# Nanobody replacements against a DUF1700 domain protein, round by round

The target is a DUF1700 domain-containing protein from *Streptococcus equi*, and the sequence shown may be only one domain of it.

Target sequence: MTKQDFLDKLKQQINHLPQKDYQEIIDHFTEYFDEAGPDHEQAILKELGNPEDIAKELLKALDLPEKNRRR

Starting nanobody, the first parent, numbered sequentially from its first residue: QVKLQQSGGGLVQPGGSLRLSCAASESIAGINVLGWYRQAPGNQRELVATILGEGLINYADSVKGRFTISRDNAKNTVYLQMNNLEPGDTAVYYCNLRRFGRGSGAQDYWGQGTQVTVSS

This is the structural model for those sequences.
Amino acid sequence: MTKQDFLDKLKQQINHLPQKDYQEIIDHFTEYFDEAGPDHEQAILKELGNPEDIAKELLKALDLPEKNRRR
Amino acid sequence: QVKLQQSGGGLVQPGGSLRLSCAASESIAGINVLGWYRQAPGNQRELVATILGEGLINYADSVKGRFTISRDNAKNTVYLQMNNLEPGDTAVYYCNLRRFGRGSGAQDYWGQGTQVTVSS
């Protein structure tokens, strides 16, 4: 999985959000990768794991609506 | 293990201001949601404010326009500026760090709590 693959999948999980919230989340993750640089890309991808799981937990922590409502 | 050390708080008159601080034992940069919660006696702990990165901020309706959450990554510290305090703001305030990407789900870390008392 590449950085772009991760970001694309993350976008799919949060594209129901208002544009402001959507863009802030994507920008934050993008900056996290960019600040670490390409040599650390794979380590970050391993740390973050599945983008669907990250999105679900992030939306819960921020009190934002989930795309798929379940416990 | 992230440790969160809180400071600030105390006794203040209505209309006054306080600034709470929460210093983390590790960097707060990265994929973390930082927040402030409060609990008054006999009540459930309630969200006050959360922040992701520099721009995704959420406030409880009861504190909007009066409280400001902010962060200083160089000091590994999150702040809550509380202005125009009211007796209803009296509670123990807790900082929270929710760290993502650790396999078994997000991990929550909590500060020790600090008392804010607005007396009138």

Every structure and binding effect below is computed; however plausible, none has been measured.

## Round 1: I31M

I31 sits in CDR1 of the binder, where its side chain rests against F29, Y32 and L48 of the target, a largely greasy patch. The replacement is methionine, also nonpolar but longer and more flexible.

The change is predicted to be neutral, and the parent stays as it is. M31 keeps all three target contacts, which fits a swap of one nonpolar side chain for another. Elsewhere, the binder's L47 now reaches target D63, and its F100 touches target A61.

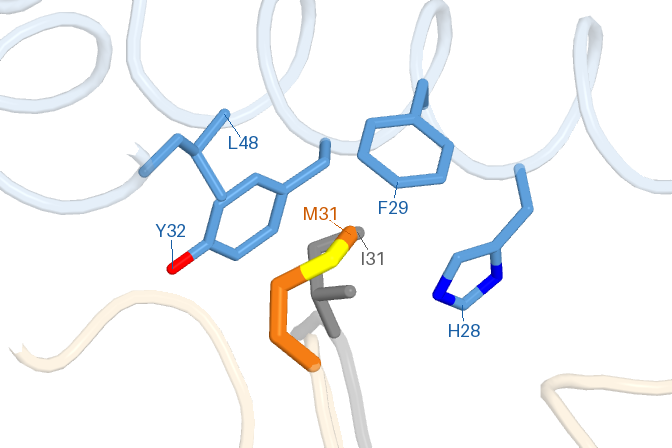
I31M in close-up, with the old side chain in gray, the new one in orange and target residues H28, F29, Y32 and L48 in blue. In every panel, a dashed line is a polar contact in that particular model; some don't hold up in repeat predictions, and the text doesn't count them.

## Round 2: T50V, G55R, N58Y

Three CDR2 residues change together. In the parent, each makes only light contact with the target: T50 with A61 and L62, G55 with K20 and E24, and N58 with L62 and D63.

The set ranks better and becomes the new parent. V50 now rests firmly against target L62, and R55 forms a salt bridge with target E24, while Y58 still only grazes L62. The binder's L56 loses its contact with L62, and A106 gains one with target E57. The new pairing of opposite charges is a likely contributor, but the three replacements arrive together, so none can be credited alone.

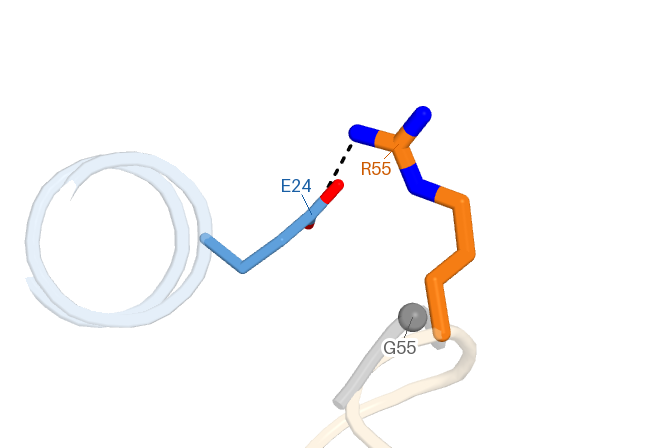
G55R in close-up, with target residue E24.

## Round 3: L52Q, Y58Q, F100D

This round puts polar or charged side chains at three positions. In the parent, L52 (CDR2) nestles among target I25, H28, L58 and L62; Y58 (CDR2) lightly meets L62; and F100 (CDR3) lies against E57 and L58.

Predicted affinity falls sharply, and the parent is kept. The model gives no trustworthy placement for the variant, so its new contacts cannot be read. Losing nonpolar side chains at 52 and 100 probably hurts, and D100 would bring a negative charge towards target E57, but the round cannot separate the three effects.

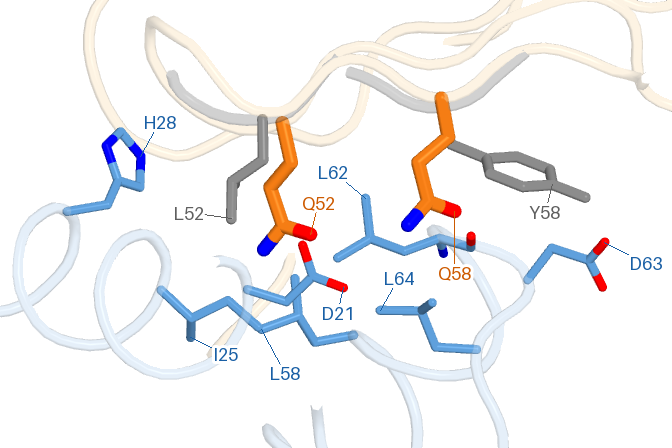
L52Q and Y58Q laid onto the earlier design's pose, with target residues D21, I25, H28, L58, L62, D63 and L64.

## Round 4: I31M

The replacement from round 1 returns, now in the parent carrying V50, R55 and Y58. Here I31 touches target F29 and Y32.

This time the variant ranks worse, and I31 stays. M31 holds on to F29 and Y32 and even adds target H28, so the contacts do not explain the drop. The same replacement can evidently score differently in a different parent, and an extra contact does not guarantee stronger predicted binding.

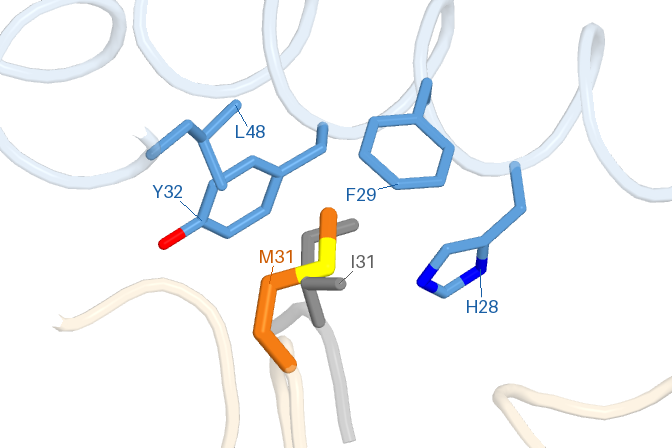
I31M in close-up in the newer parent, with target residues H28, F29, Y32 and L48.

## Round 5: Y58S

Y58, in CDR2, makes only light contact with target L62. Serine is much smaller, and it is polar without an aromatic ring.

Predicted binding is essentially unchanged, so the parent remains. The S58 side chain hydrogen-bonds to the backbone of target L62. Around it, the binder's L56 regains contact with L62 while A106 loses target E57. The small polar group may make up for the lost ring.

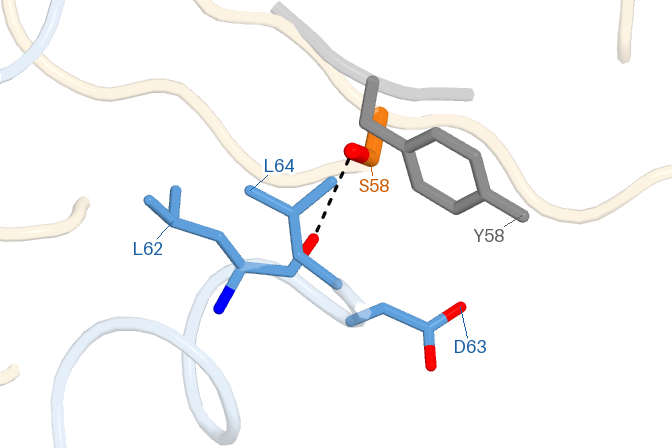
Y58S in close-up, with target residues L62, D63 and L64.

## Round 6: F100L

F100, in CDR3, lies against E57 and L58 on one of the target's helices. Leucine keeps the position nonpolar but replaces the aromatic ring with a smaller, branched chain.

The modelled interface improves, and L100 enters the parent. It touches the same two target residues, E57 and L58. Nearby, the backbone of the binder's G101 now hydrogen-bonds to target E57, and the backbone of R102 pairs with that of target E47; the binder's L52 loses target L62. The smaller side chain may let this loop settle closer, though that is only an inference.

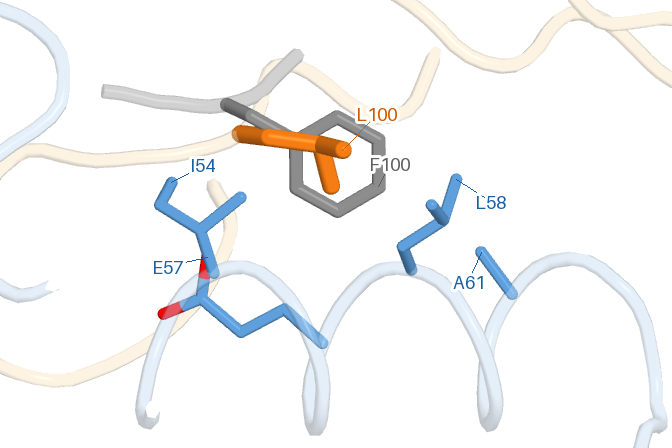
F100L in close-up, with target residues I54, E57, L58 and A61.

## Round 7: Y58N

In the current parent, Y58 is more engaged than before: it hydrogen-bonds to target D21 and also contacts L62 and L64. Asparagine is smaller and polar, and it was the starting residue here.

The replacement is predicted to be neutral, leaving the parent in place. The N58 side chain hydrogen-bonds to the backbone of target L62 and D63. The binder's L52 and L56 both gain contact with L62, while R98 loses target A61. New polar contacts plausibly offset those lost with the tyrosine.

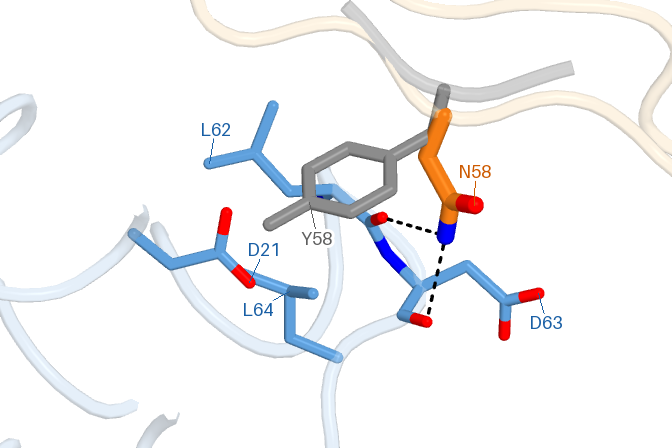
Y58N in close-up, with target residues D21, L62, D63 and L64.

## Round 8: V33L

V33, in CDR1, fits against target A61 and L62. Leucine is just as nonpolar but one carbon larger.

Predicted binding is far weaker, so V33 is retained. L33 makes only loose contact with target L58, A61 and L62. The disturbance spreads through CDR1: the G30 backbone loses its hydrogen bond to target H28, and I31 loses F29 and Y32. New contacts from the binder's L47 to L62 and Y58 to E24 do not compensate. The likely problem is size, with too little room for the larger side chain.

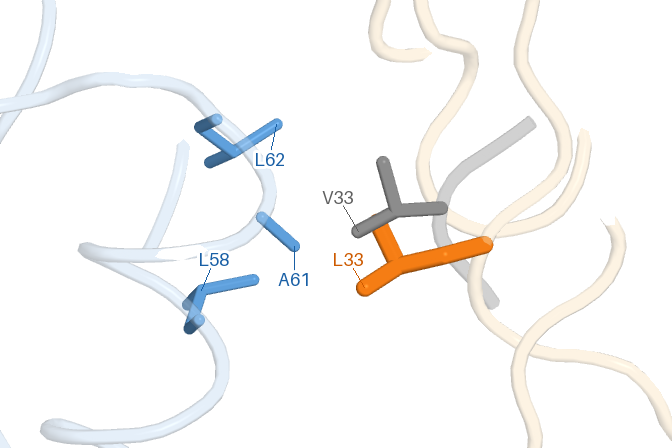
V33L in close-up, with target residues L58, A61 and L62.

## Round 9: L100Y

L100, the CDR3 residue brought in by round 6, contacts target E57 and L58. Tyrosine is bulkier and aromatic, and it carries a hydroxyl group.

The result is a large predicted loss, and L100 remains. Y100 still touches E57 and L58, and its side chain even hydrogen-bonds to the E57 backbone. However, the backbone hydrogen bond from the binder's G101 to E57 disappears, as does the contact between R98 and target A61. The added bulk probably disturbs the neighboring loop more than the new hydrogen bond helps.

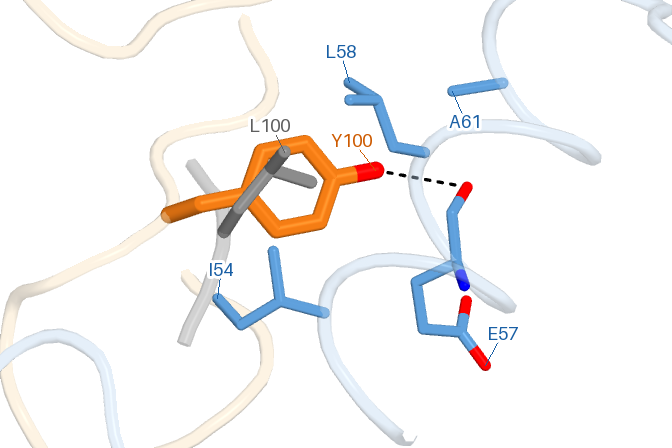
L100Y in close-up, with target residues I54, E57, L58 and A61.

## Round 10: R55E

R55, in CDR2, forms salt bridges with two acidic target residues, E24 and E31. Glutamate reverses its charge.

The variant ranks worse, and arginine stays. E55 sits near target E24, negative beside negative, and the binder's L52 also loses target L58. Repulsion between like charges, together with the missing salt bridges, is the likely reason.

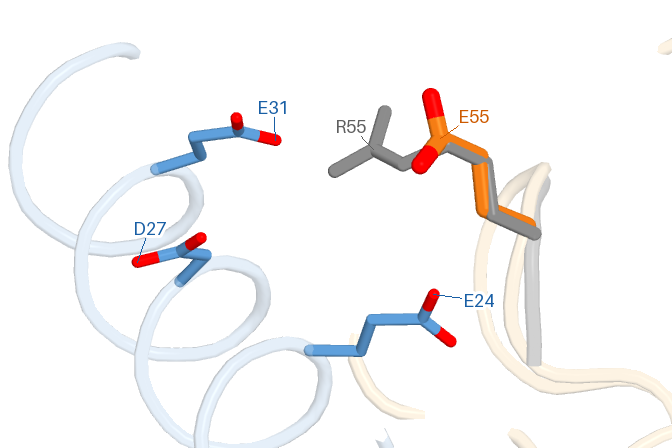
R55E in close-up, with target residues E24, D27 and E31.

## Round 11: R55T

The same arginine, still bridging target E24 and E31, is now replaced by threonine, which is short, polar and uncharged.

Predicted affinity falls again, so the parent does not change. T55 manages a hydrogen bond to E24 but has no charge with which to form a salt bridge. Read beside round 10, this suggests that the positive charge itself matters, beyond simply avoiding a negative one.

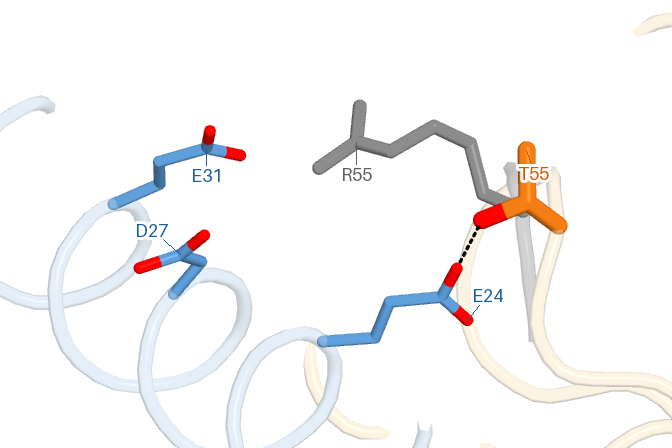
R55T in close-up, with target residues E24, D27 and E31.

## Round 12: G101R

G101, in CDR3, has no side chain to offer; its backbone hydrogen-bonds to target E57. Arginine adds a long, positively charged side chain.

This variant is predicted to be beneficial and becomes the parent. R101 lies against target E47, and the side chain of neighboring R102 gains a hydrogen bond to the backbone of target K46. A positive charge beside acidic E47 is a plausible source of the gain, although the model shows no salt bridge there.

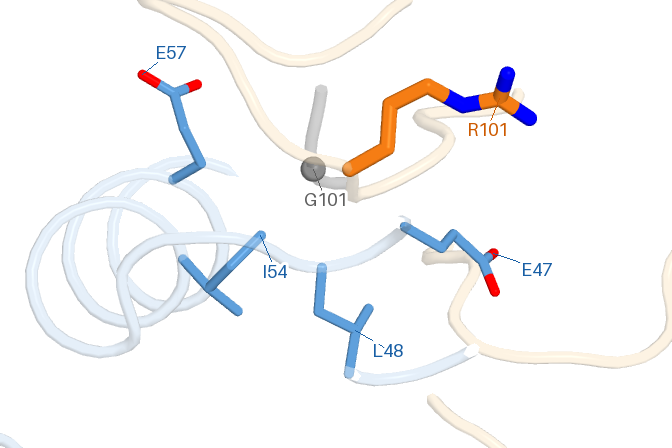
G101R in close-up, with target residues E47, L48, I54 and E57.

## Round 13: G30P, L56I, R102S

Three loop residues change. The G30 backbone (CDR1) hydrogen-bonds to target H28. L56 (CDR2) contacts D21, E24 and I25. R102 (CDR3) hydrogen-bonds to the K46 backbone through its side chain, pairs backbone to backbone with E47, and touches G49.

Together they leave the predicted ranking about level, and none is carried forward. P30 keeps the H28 bond and adds Y32; I56 trades D21 for H28. S102 shifts to the L48 backbone, G49, N50 and D53. Meanwhile, the binder's L52 loses target L58, and R55 loses some contact with E24. Gains and losses may cancel, but the set does not show how each replacement fares.

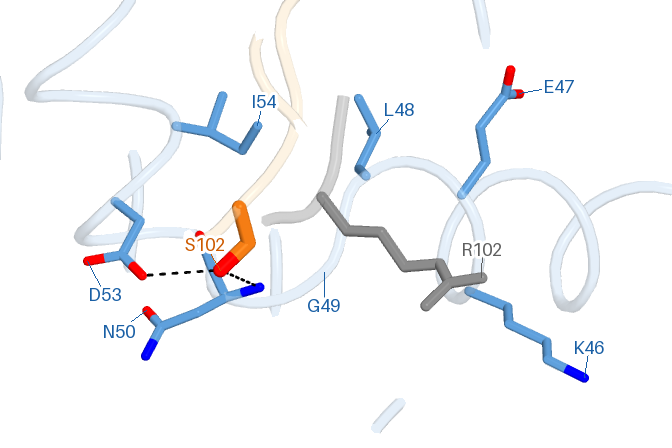
R102S in close-up, with target residues K46, E47, L48, G49, N50, D53 and I54.

## Round 14: Y58I

Y58 hydrogen-bonds to target D21 and contacts L62 and L64. Isoleucine is nonpolar and cannot make that hydrogen bond.

The outcome is again close to neutral, and Y58 stays. I58 only skims L62 and L64. The binder's L52 picks up target I25 and L56 picks up L62, while R102 loses its bond to the K46 backbone and A106 loses E57. The tyrosine's hydrogen bond therefore seems dispensable in the model.

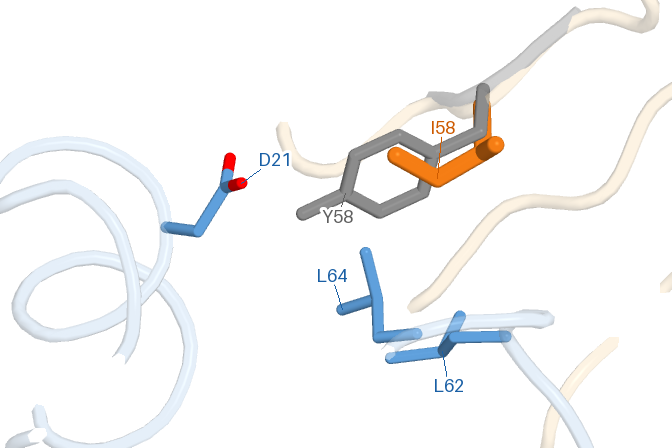
Y58I in close-up, with target residues D21, L62 and L64.

## Round 15: R102S

Here one replacement from round 13 is tested alone. R102 reaches the K46 backbone with its side chain, pairs with the E47 backbone and touches G49, all on the target.

No clear change in predicted affinity follows, and the parent holds. S102 pairs with the L48 backbone, while its side chain hydrogen-bonds to D53 and to the N50 backbone. One set of polar contacts appears to stand in for another.

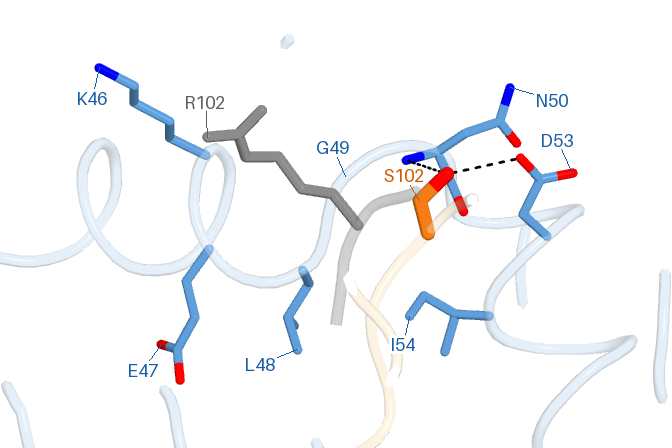
R102S alone in close-up, with target residues K46, E47, L48, G49, N50, D53 and I54.

## Round 16: Y58N, R98V, A106S

Y58 contacts target D21, L62 and L64; R98 and A106, both in CDR3, touch A61 and E57 respectively.

The trio ranks about the same as the parent, which is kept. N58 again bonds to the L62 and D63 backbone, V98 still meets A61, and S106 still meets E57. The binder's L52 and L56 also gain contact with L62. Preserved contacts at 98 and 106 fit the flat result, though neither replacement is tested alone.

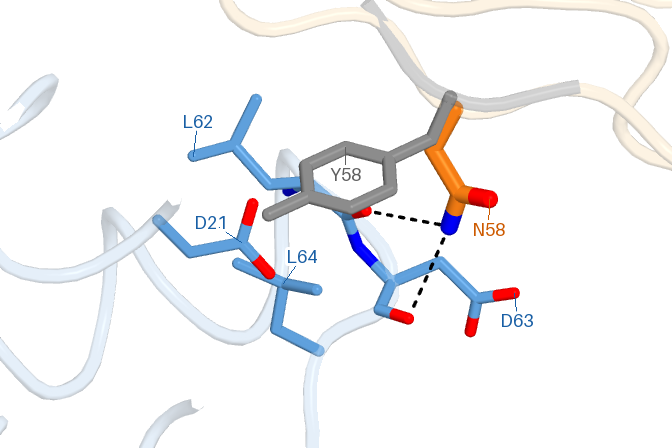
Y58N in close-up, with target residues D21, L62, D63 and L64.

## Round 17: G30P, I31L, V33T

All three changes fall in CDR1. The G30 backbone bonds to target H28, I31 lies against F29, Y32 and L48, and V33 sits on A61 and L62.

The modelled interface deteriorates severely, and the parent survives. No reliable pose emerges, so the new contacts are unknown. G30P was part of a neutral set in round 13, which shifts suspicion towards I31L, V33T or the combination. Threonine is close to valine in size but more polar, a possible handicap against L62.

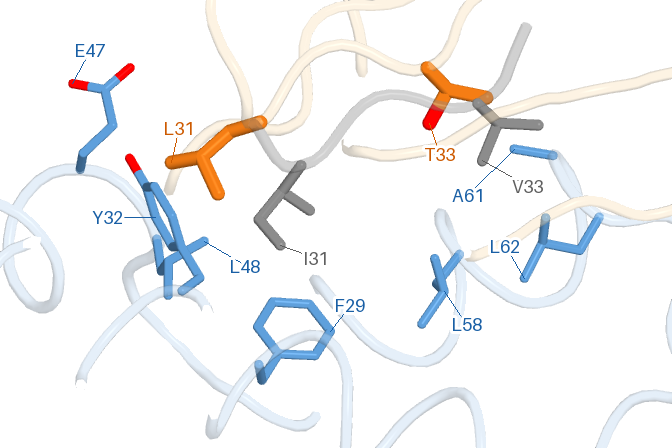
I31L and V33T in close-up, with target residues F29, Y32, E47, L48, L58, A61 and L62.

## What this target wants from a binder

The best design overall is the round 12 variant, predicted to bind far better than the start. It carries T50V, G55R, N58Y, F100L and G101R.

Final sequence: QVKLQQSGGGLVQPGGSLRLSCAASESIAGINVLGWYRQAPGNQRELVAVILGERLIYYADSVKGRFTISRDNAKNTVYLQMNNLEPGDTAVYYCNLRRLRRGSGAQDYWGQGTQVTVSS

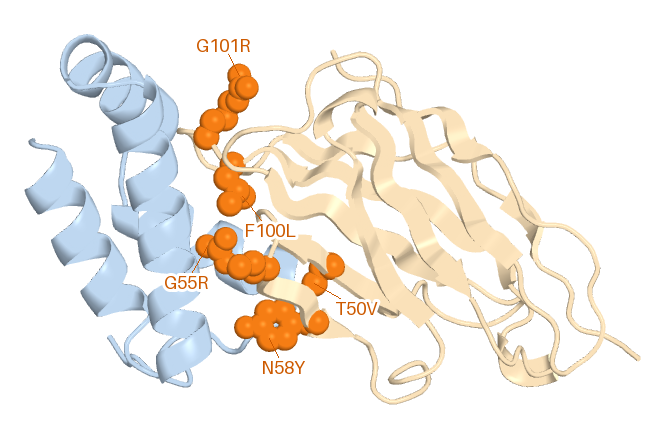
The whole final complex, with the target in pale blue, the binder in pale orange and the side chains that differ from the start as orange spheres.

The predictions favor a nonpolar core ringed by positive charge. At 33, keep valine: it fits against target A61 and L62, and the larger leucine costs a great deal. At 31, isoleucine is the safest choice, since methionine ranges from neutral to worse. At 100, facing E57 and L58, leucine outranks both phenylalanine and tyrosine. L52 also looks like part of this core, but its only replacement came in a failed group.

Around that core, the target's acidic residues favor arginine. At 55, it bridges E24 and E31, and both threonine and glutamate rank worse. At 101, arginine beside E47 improves on glycine.

Other positions are forgiving. Serine, asparagine and isoleucine all match tyrosine at 58, and serine matches arginine at 102. Avoid extra bulk at 33 and 100, negative charge at 55, and several simultaneous changes in CDR1.